# Editing a nanobody against a Paracoccus HU protein

The target is an HU family DNA-binding protein from Paracoccus sp.

Target sequence: MNTVSKSDIIRQIAQAHGQTQDNVRASVDALIDAILGHVQAGAKVNLTGLGAFSLQHRPERMGRNPSTGEPVQIAAKDVLKFKPSTQRKA

Starting nanobody, numbered sequentially along the chain: QVQLQESGGGLVQAGGSLRLSCAASGSISNIKRMGWYRQAPGKQRELVAVIVRDIINYADSVKGRFTISRDNAKNTVYLQMDSLRPEDTAVYYCNARDFYRISNSYWGQGTQVTVSS

Folding the sequences together gives this model.
Amino acid sequence: MNTVSKSDIIRQIAQAHGQTQDNVRASVDALIDAILGHVQAGAKVNLTGLGAFSLQHRPERMGRNPSTGEPVQIAAKDVLKFKPSTQRKA
Amino acid sequence: QVQLQESGGGLVQAGGSLRLSCAASGSISNIKRMGWYRQAPGKQRELVAVIVRDIINYADSVKGRFTISRDNAKNTVYLQMDSLRPEDTAVYYCNARDFYRISNSYWGQGTQVTVSS
Repeated sequence: MNTVSKSDIIRQIAQAHGQTQDNVRASVDALIDAILGHVQAGAKVNLTGLGAFSLQHRPERMGRNPSTGEPVQIAAKDVLKFKPSTQRKA
Repeated sequence: QVQLQESGGGLVQAGGSLRLSCAASGSISNIKRMGWYRQAPGKQRELVAVIVRDIINYADSVKGRFTISRDNAKNTVYLQMDSLRPEDTAVYYCNARDFYRISNSYWGQGTQVTVSS
């Protein structure tokens, strides 16, 4: 599996659009910060063409220790959730 | 690596006011989200107010009565609670979250707010 980094994407966008990497990085970082800021404030961020970001609350639950089989408590937490756009026209 | 210290709780008559403070210390350079949660006996912890950089949000039950604010120089968040009601009685917890590692959150020990009728 090939991994494409944020820096790779920035370089590609800069080349494709005749912009400096510094300018593209500033815009990409601002987008990431806007997504993270709004979801952490309780909003759903919808990016047309890609999907939607939100925080998902995962409640406290019981799991199992895979080595012993004994029950263990898994703490509640919030995680970043992404839901892709579900449909393209056939 | 982040410590949160709440203060300002206490006993107050219905209709009164309290101001909670929460000071953050430690590795706080990426702590941009701070907020207040509360938990009444027998109930689940619920969000009261949150500030994320310059974005503010409130639970519907406290809108117009509570105000969250932040002093960035002191890394302190405040909750001004006005027009208090008995149903606001709870332990109030300060919460802070790493802005980029959103699963990394930190909790204070809580401060009791009791509103008598």

All structures and outcomes here come from computation, and none reflects a measured affinity.

Trial 1. The binder receives N57W and F99Y. N57, in CDR2, hydrogen-bonds to the backbone of target A41, while F99, in CDR3, lies against target D33, L36 and G37 and makes a backbone hydrogen bond to Q40. Predicted affinity decreases. The variant has no reliable pose, so the cause is uncertain: tryptophan may forfeit the A41 bond, or the tyrosine hydroxyl may crowd the target helix.

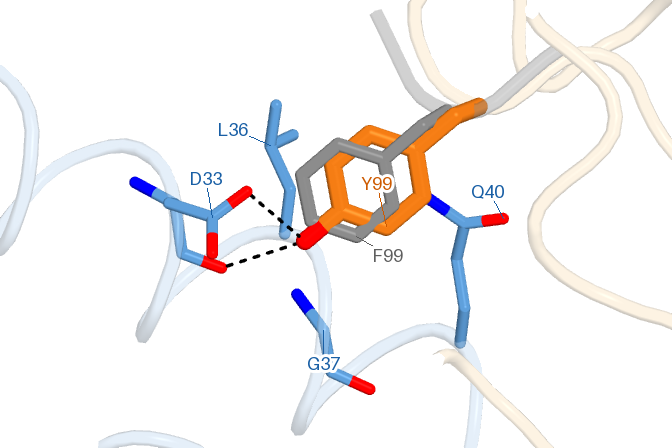
F99Y is shown near target D33, L36, G37 and Q40, with the old side chain gray, the new one orange and target residues blue. In every panel, a dashed line is a polar contact in that particular model; a bond that most other predictions lack is treated as absent in the text.

Trial 2. V50E and N57D change two CDR2 residues that meet target A41, the valine through its side chain and the asparagine through a hydrogen bond. The variant is expected to be a weaker binder, and the model cannot place it confidently. Two acids may suit a small nonpolar residue poorly, and aspartate cannot donate a hydrogen bond as asparagine can.

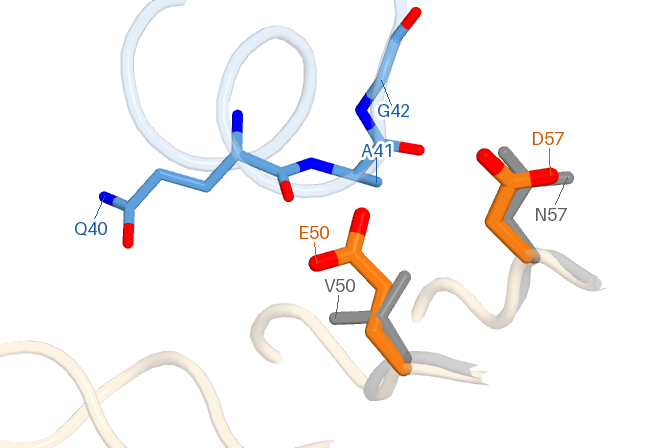
N57D and V50E are laid onto the earlier design's pose near target Q40, A41 and G42.

Trial 3. R53E reverses the charge of a CDR2 residue that forms a salt bridge with target D33, and D98G removes a CDR3 side chain that only grazes target Q40. The pair is expected to hurt. No dependable pose emerges, but glutamate could repel D33, and glycine could loosen the loop.

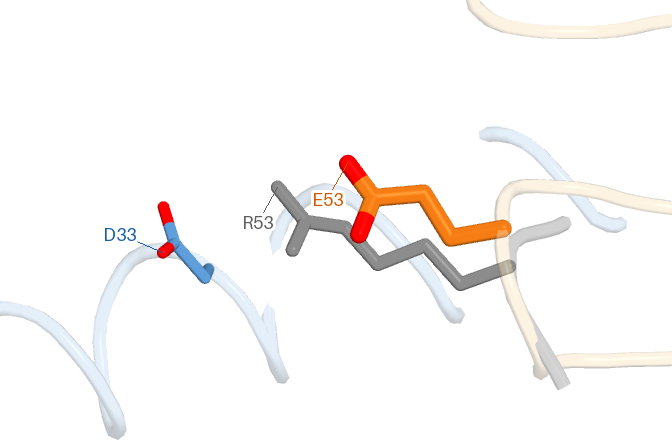
R53E is shown beside target D33.

Trial 4. The edits are R33Q and D98S. Binder R33, in CDR1, rests against target Q40 and hydrogen-bonds to its backbone, while D98 just brushes the same residue. By the model, this variant is less likely to bind. Its placement is unresolved, though glutamine may be too short to stand in for arginine.

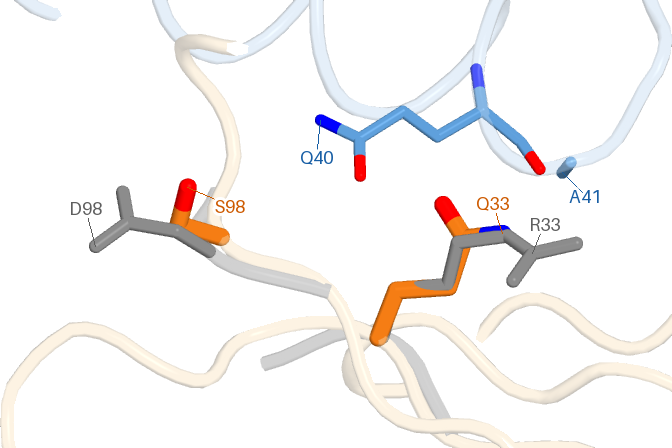
R33Q and D98S are laid onto the earlier design's pose near target Q40 and A41.

Trial 5. N57W is paired with R97Y. N57 supplies the hydrogen bond to target A41, and R97, in CDR3, forms a salt bridge with D78 on a target strand. Predicted affinity decreases, and the pose is uncertain. Tyrosine cannot keep the salt bridge, but N57W, shared with trial 1, could also be responsible.

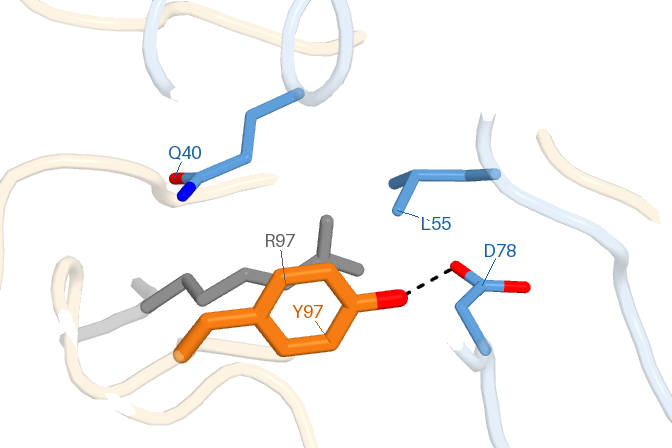
R97Y is shown near target Q40, L55 and D78.

Trial 6. R53L and F99L put leucine in place of the arginine bridging to target D33 and the phenylalanine lying on target D33, L36 and G37. Predicted affinity increases greatly, and this becomes the running best. L53 touches D33 without a salt bridge, while L99 gives up G37 but keeps D33, L36 and the backbone bond to Q40. Binder R97 and the backbone of D98 gain hydrogen bonds to Q40, suggesting that the smaller side chains let CDR3 settle more favorably.

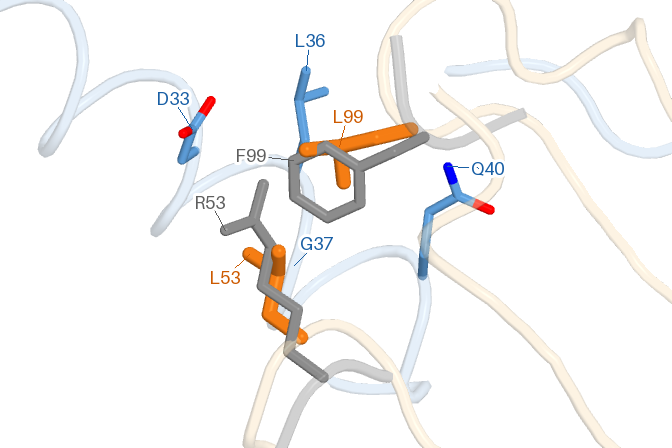
F99L and R53L are shown near target D33, L36, G37 and Q40.

Trial 7. L99F restores phenylalanine where leucine touches target D33 and L36, and S105E changes a CDR3 serine with no steady target contact. The result is expected to bind more weakly than the running best. F99 regains G37, but L53 leaves D33, and the Q40 bonds from R97 and D98 disappear. The ring may disturb its neighbors, although E105 also sits near the like charge of target D78.

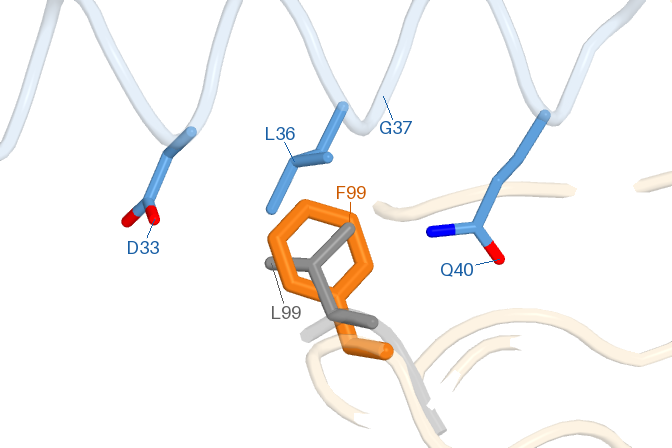
L99F is shown near target D33, L36, G37 and Q40.

Trial 8. L99F is now combined with I102L. Binder L99 touches target D33 and L36, and I102, also in CDR3, covers target Q40, L55, D78 and L80. These edits are expected to hurt. L102 reaches only Q40 and L80, and although F99 adds contact with G37 and Q40, the L53 contact and the same Q40 bonds vanish again. The repeat points toward F99, without clearing L102.

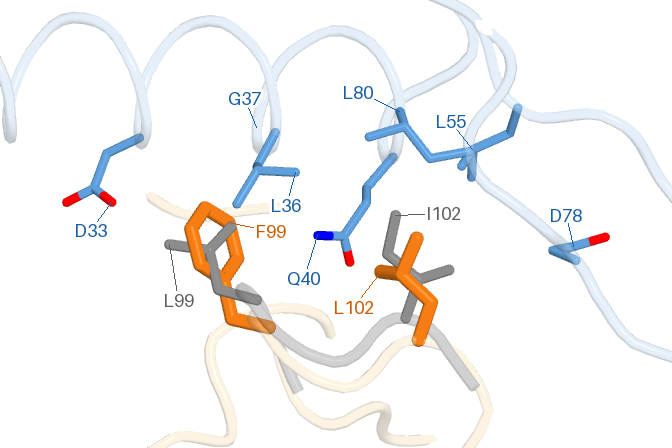
L99F and I102L are shown near target D33, L36, G37, Q40, L55, D78 and L80.

Trial 9. V52S and D98T alter a CDR2 valine nestled against target G37, Q40 and A41, and the aspartate whose backbone bonds to Q40. Predicted affinity decreases sharply, leaving no trustworthy pose. Serine probably covers this shallow helix surface poorly, and branched threonine may reshape CDR3.

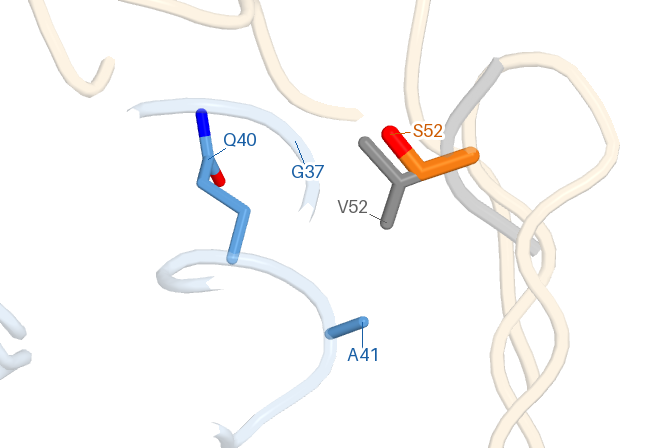
V52S is laid onto the earlier design's pose near target G37, Q40 and A41.

Trial 10. L53F and I55Y bring aromatic rings into CDR2, where L53 touches target D33 and I55 touches target G37, H38 and A41. The variant is expected to be a stronger binder and becomes the running best. F53 spans D33 and G37, while Y55 keeps G37 and H38 but releases A41. Because glycine has no side chain, G37 plausibly leaves room for rings to lie close to the helix.

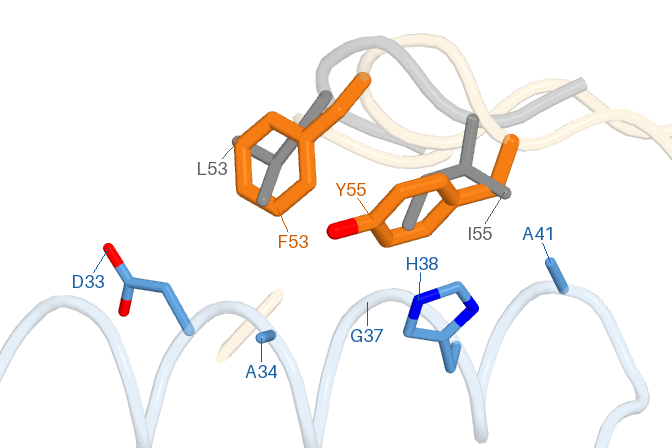
I55Y and L53F are shown near target D33, A34, G37, H38 and A41.

Trial 11. Y55I replaces the ring on target G37 and H38, and R97Q replaces the arginine bonded to target Q40 and D78. By the model, binding becomes much less likely. I55 touches H38 and A41, while Q97 only skims target Q40, L55 and D78. Losing the salt bridge and hydrogen bond is a likely cost, but the lost ring may matter too.

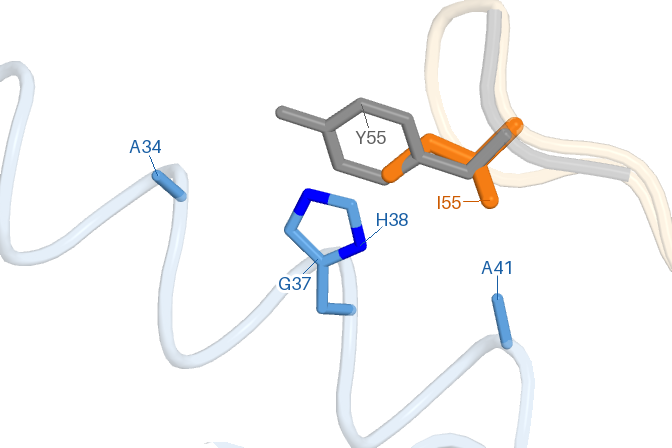
Y55I is shown near target A34, G37, H38 and A41.

Trial 12. Y55I is tried with L99F, changing the binder's tyrosine on target G37 and H38 and its leucine on target D33 and L36. A much weaker binder is predicted. I55 adds A41, F99 adds G37 and Q40, and binder S103 bonds to the backbone of target D78. However, F53 loses D33 and G37, and D98 loses its Q40 bond. As in trials 7 and 8, a ring at 99 appears to displace residue 53.

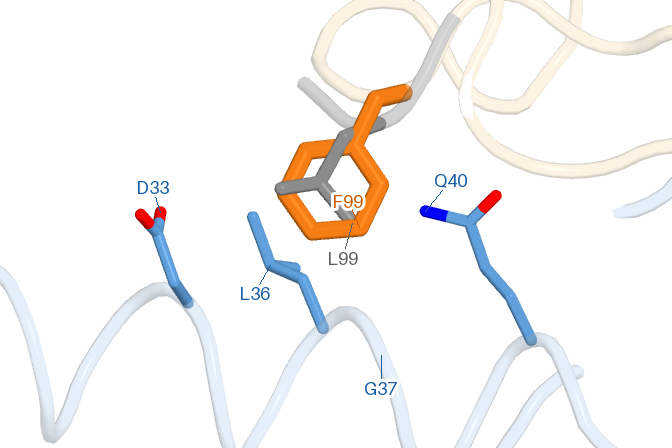
L99F is shown near target D33, L36, G37 and Q40.

Trial 13. The binder takes Y55L and L99P. Y55 lies on target G37 and H38, and L99 contacts target D33 and L36 while bonding to Q40 through its backbone. Predicted affinity decreases steeply, and the model finds no convincing pose. Proline restricts the backbone and lacks an amide hydrogen, so it may disrupt that bond, though Y55L could contribute.

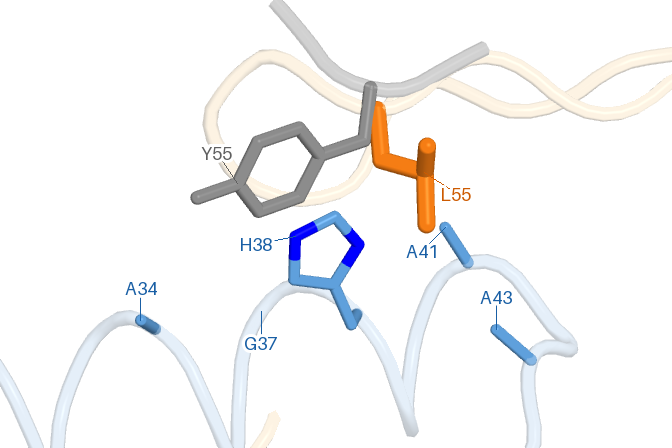
Y55L is laid onto the earlier design's pose near target A34, G37, H38, A41 and A43.

Trial 14. D54T and I56T change two CDR2 residues that make no steady target contact. Predicted affinity is essentially unchanged, and the edits are not kept. Neither threonine engages the target, which probably explains the tolerance.

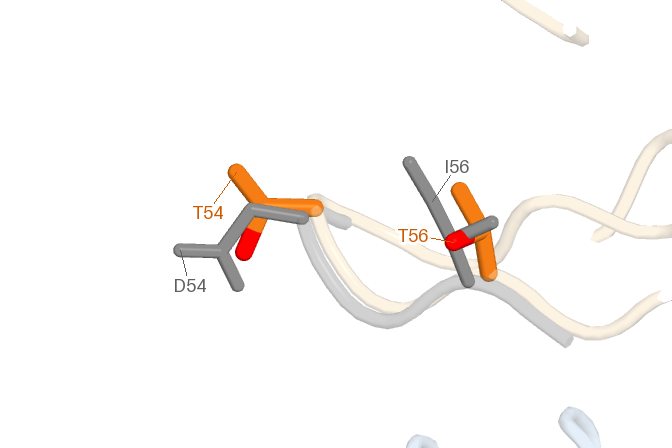
D54T and I56T are shown, with no target residue close enough to be drawn.

Trial 15. R33Y and D98I replace two binder residues that hydrogen-bond with target Q40, R33 to its backbone and D98 through its own. The pair is expected to hurt badly. With no firm pose, the reason remains a guess: these bulky, less polar side chains may upset the bonding around Q40.

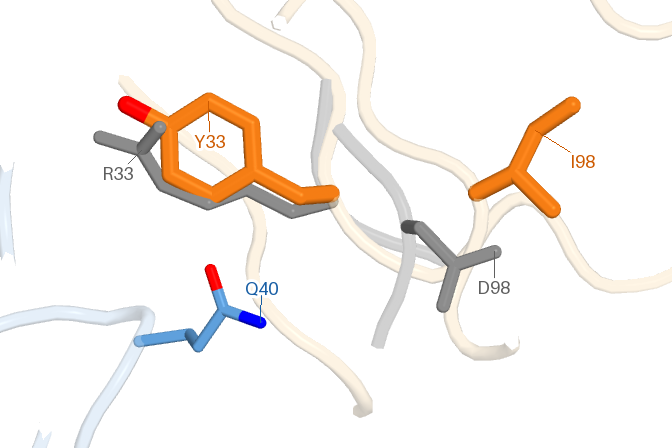
R33Y and D98I are laid onto the earlier design's pose near target Q40.

Trial 16. I102F enlarges the CDR3 residue covering target Q40, L55, D78 and L80, and S105E changes the serine that has no steady contact. Predicted affinity increases, and both edits join the running best. F102 leaves D78 but adds target L36 and V79, apparently filling a hydrophobic patch between helix and strands. E105 makes no steady contact here, so the ring is the likelier contributor, although the edits are not tested separately.

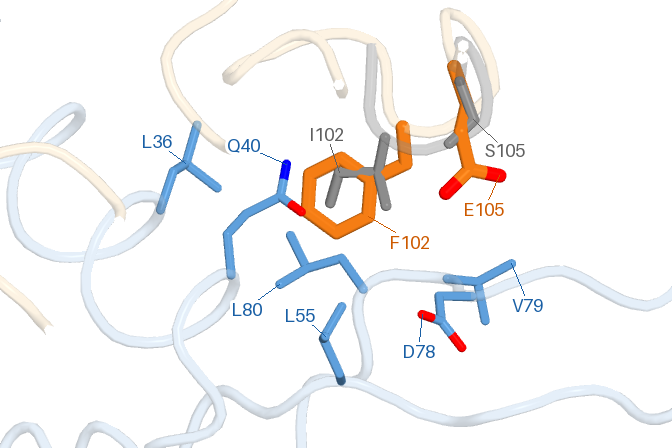
I102F and S105E are shown near target L36, Q40, L55, D78, V79 and L80.

The best design overall is that of trial 16, which differs from the start by R53F, I55Y, F99L, I102F and S105E. It is expected to be a much stronger binder than the starting nanobody, and its predicted interface is moderately confident.

Final sequence: QVQLQESGGGLVQAGGSLRLSCAASGSISNIKRMGWYRQAPGKQRELVAVIVFDYINYADSVKGRFTISRDNAKNTVYLQMDSLRPEDTAVYYCNARDLYRFSNEYWGQGTQVTVSS

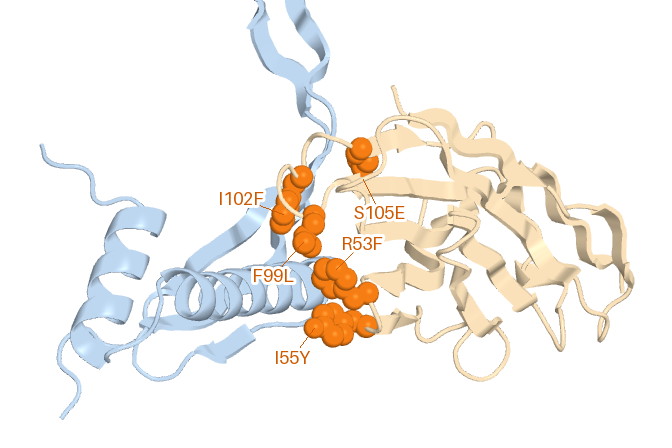
The whole final complex shows the target in pale blue and the binder in pale orange, with side chains that differ from the start as orange spheres.

The predictions favor a binder that covers the target helix from D33 to A41 with nonpolar and aromatic side chains. Binder V50 and V52 meet the A41 end, F53 and Y55 lie around G37, and Y100 touches L36 and hydrogen-bonds to D33. Leucine is favored over phenylalanine at binder position 99, while a ring suits position 102, against target L36, L55, V79 and L80.

The favored polar anchors are binder R33, R97 and the backbones of residues 98 and 99 around target Q40, N57 at the backbone of A41, and the R97 salt bridge to D78. A salt bridge to target D33 appears dispensable, and binder positions 54 and 56 tolerate threonine.

The predictions argue against acids facing target D33 or A41, serine at binder position 52, rings or proline at 99, and replacing R33, Y55, N57, R97 or D98. Every edit comes in a pair, so each of these single-position preferences is an inference.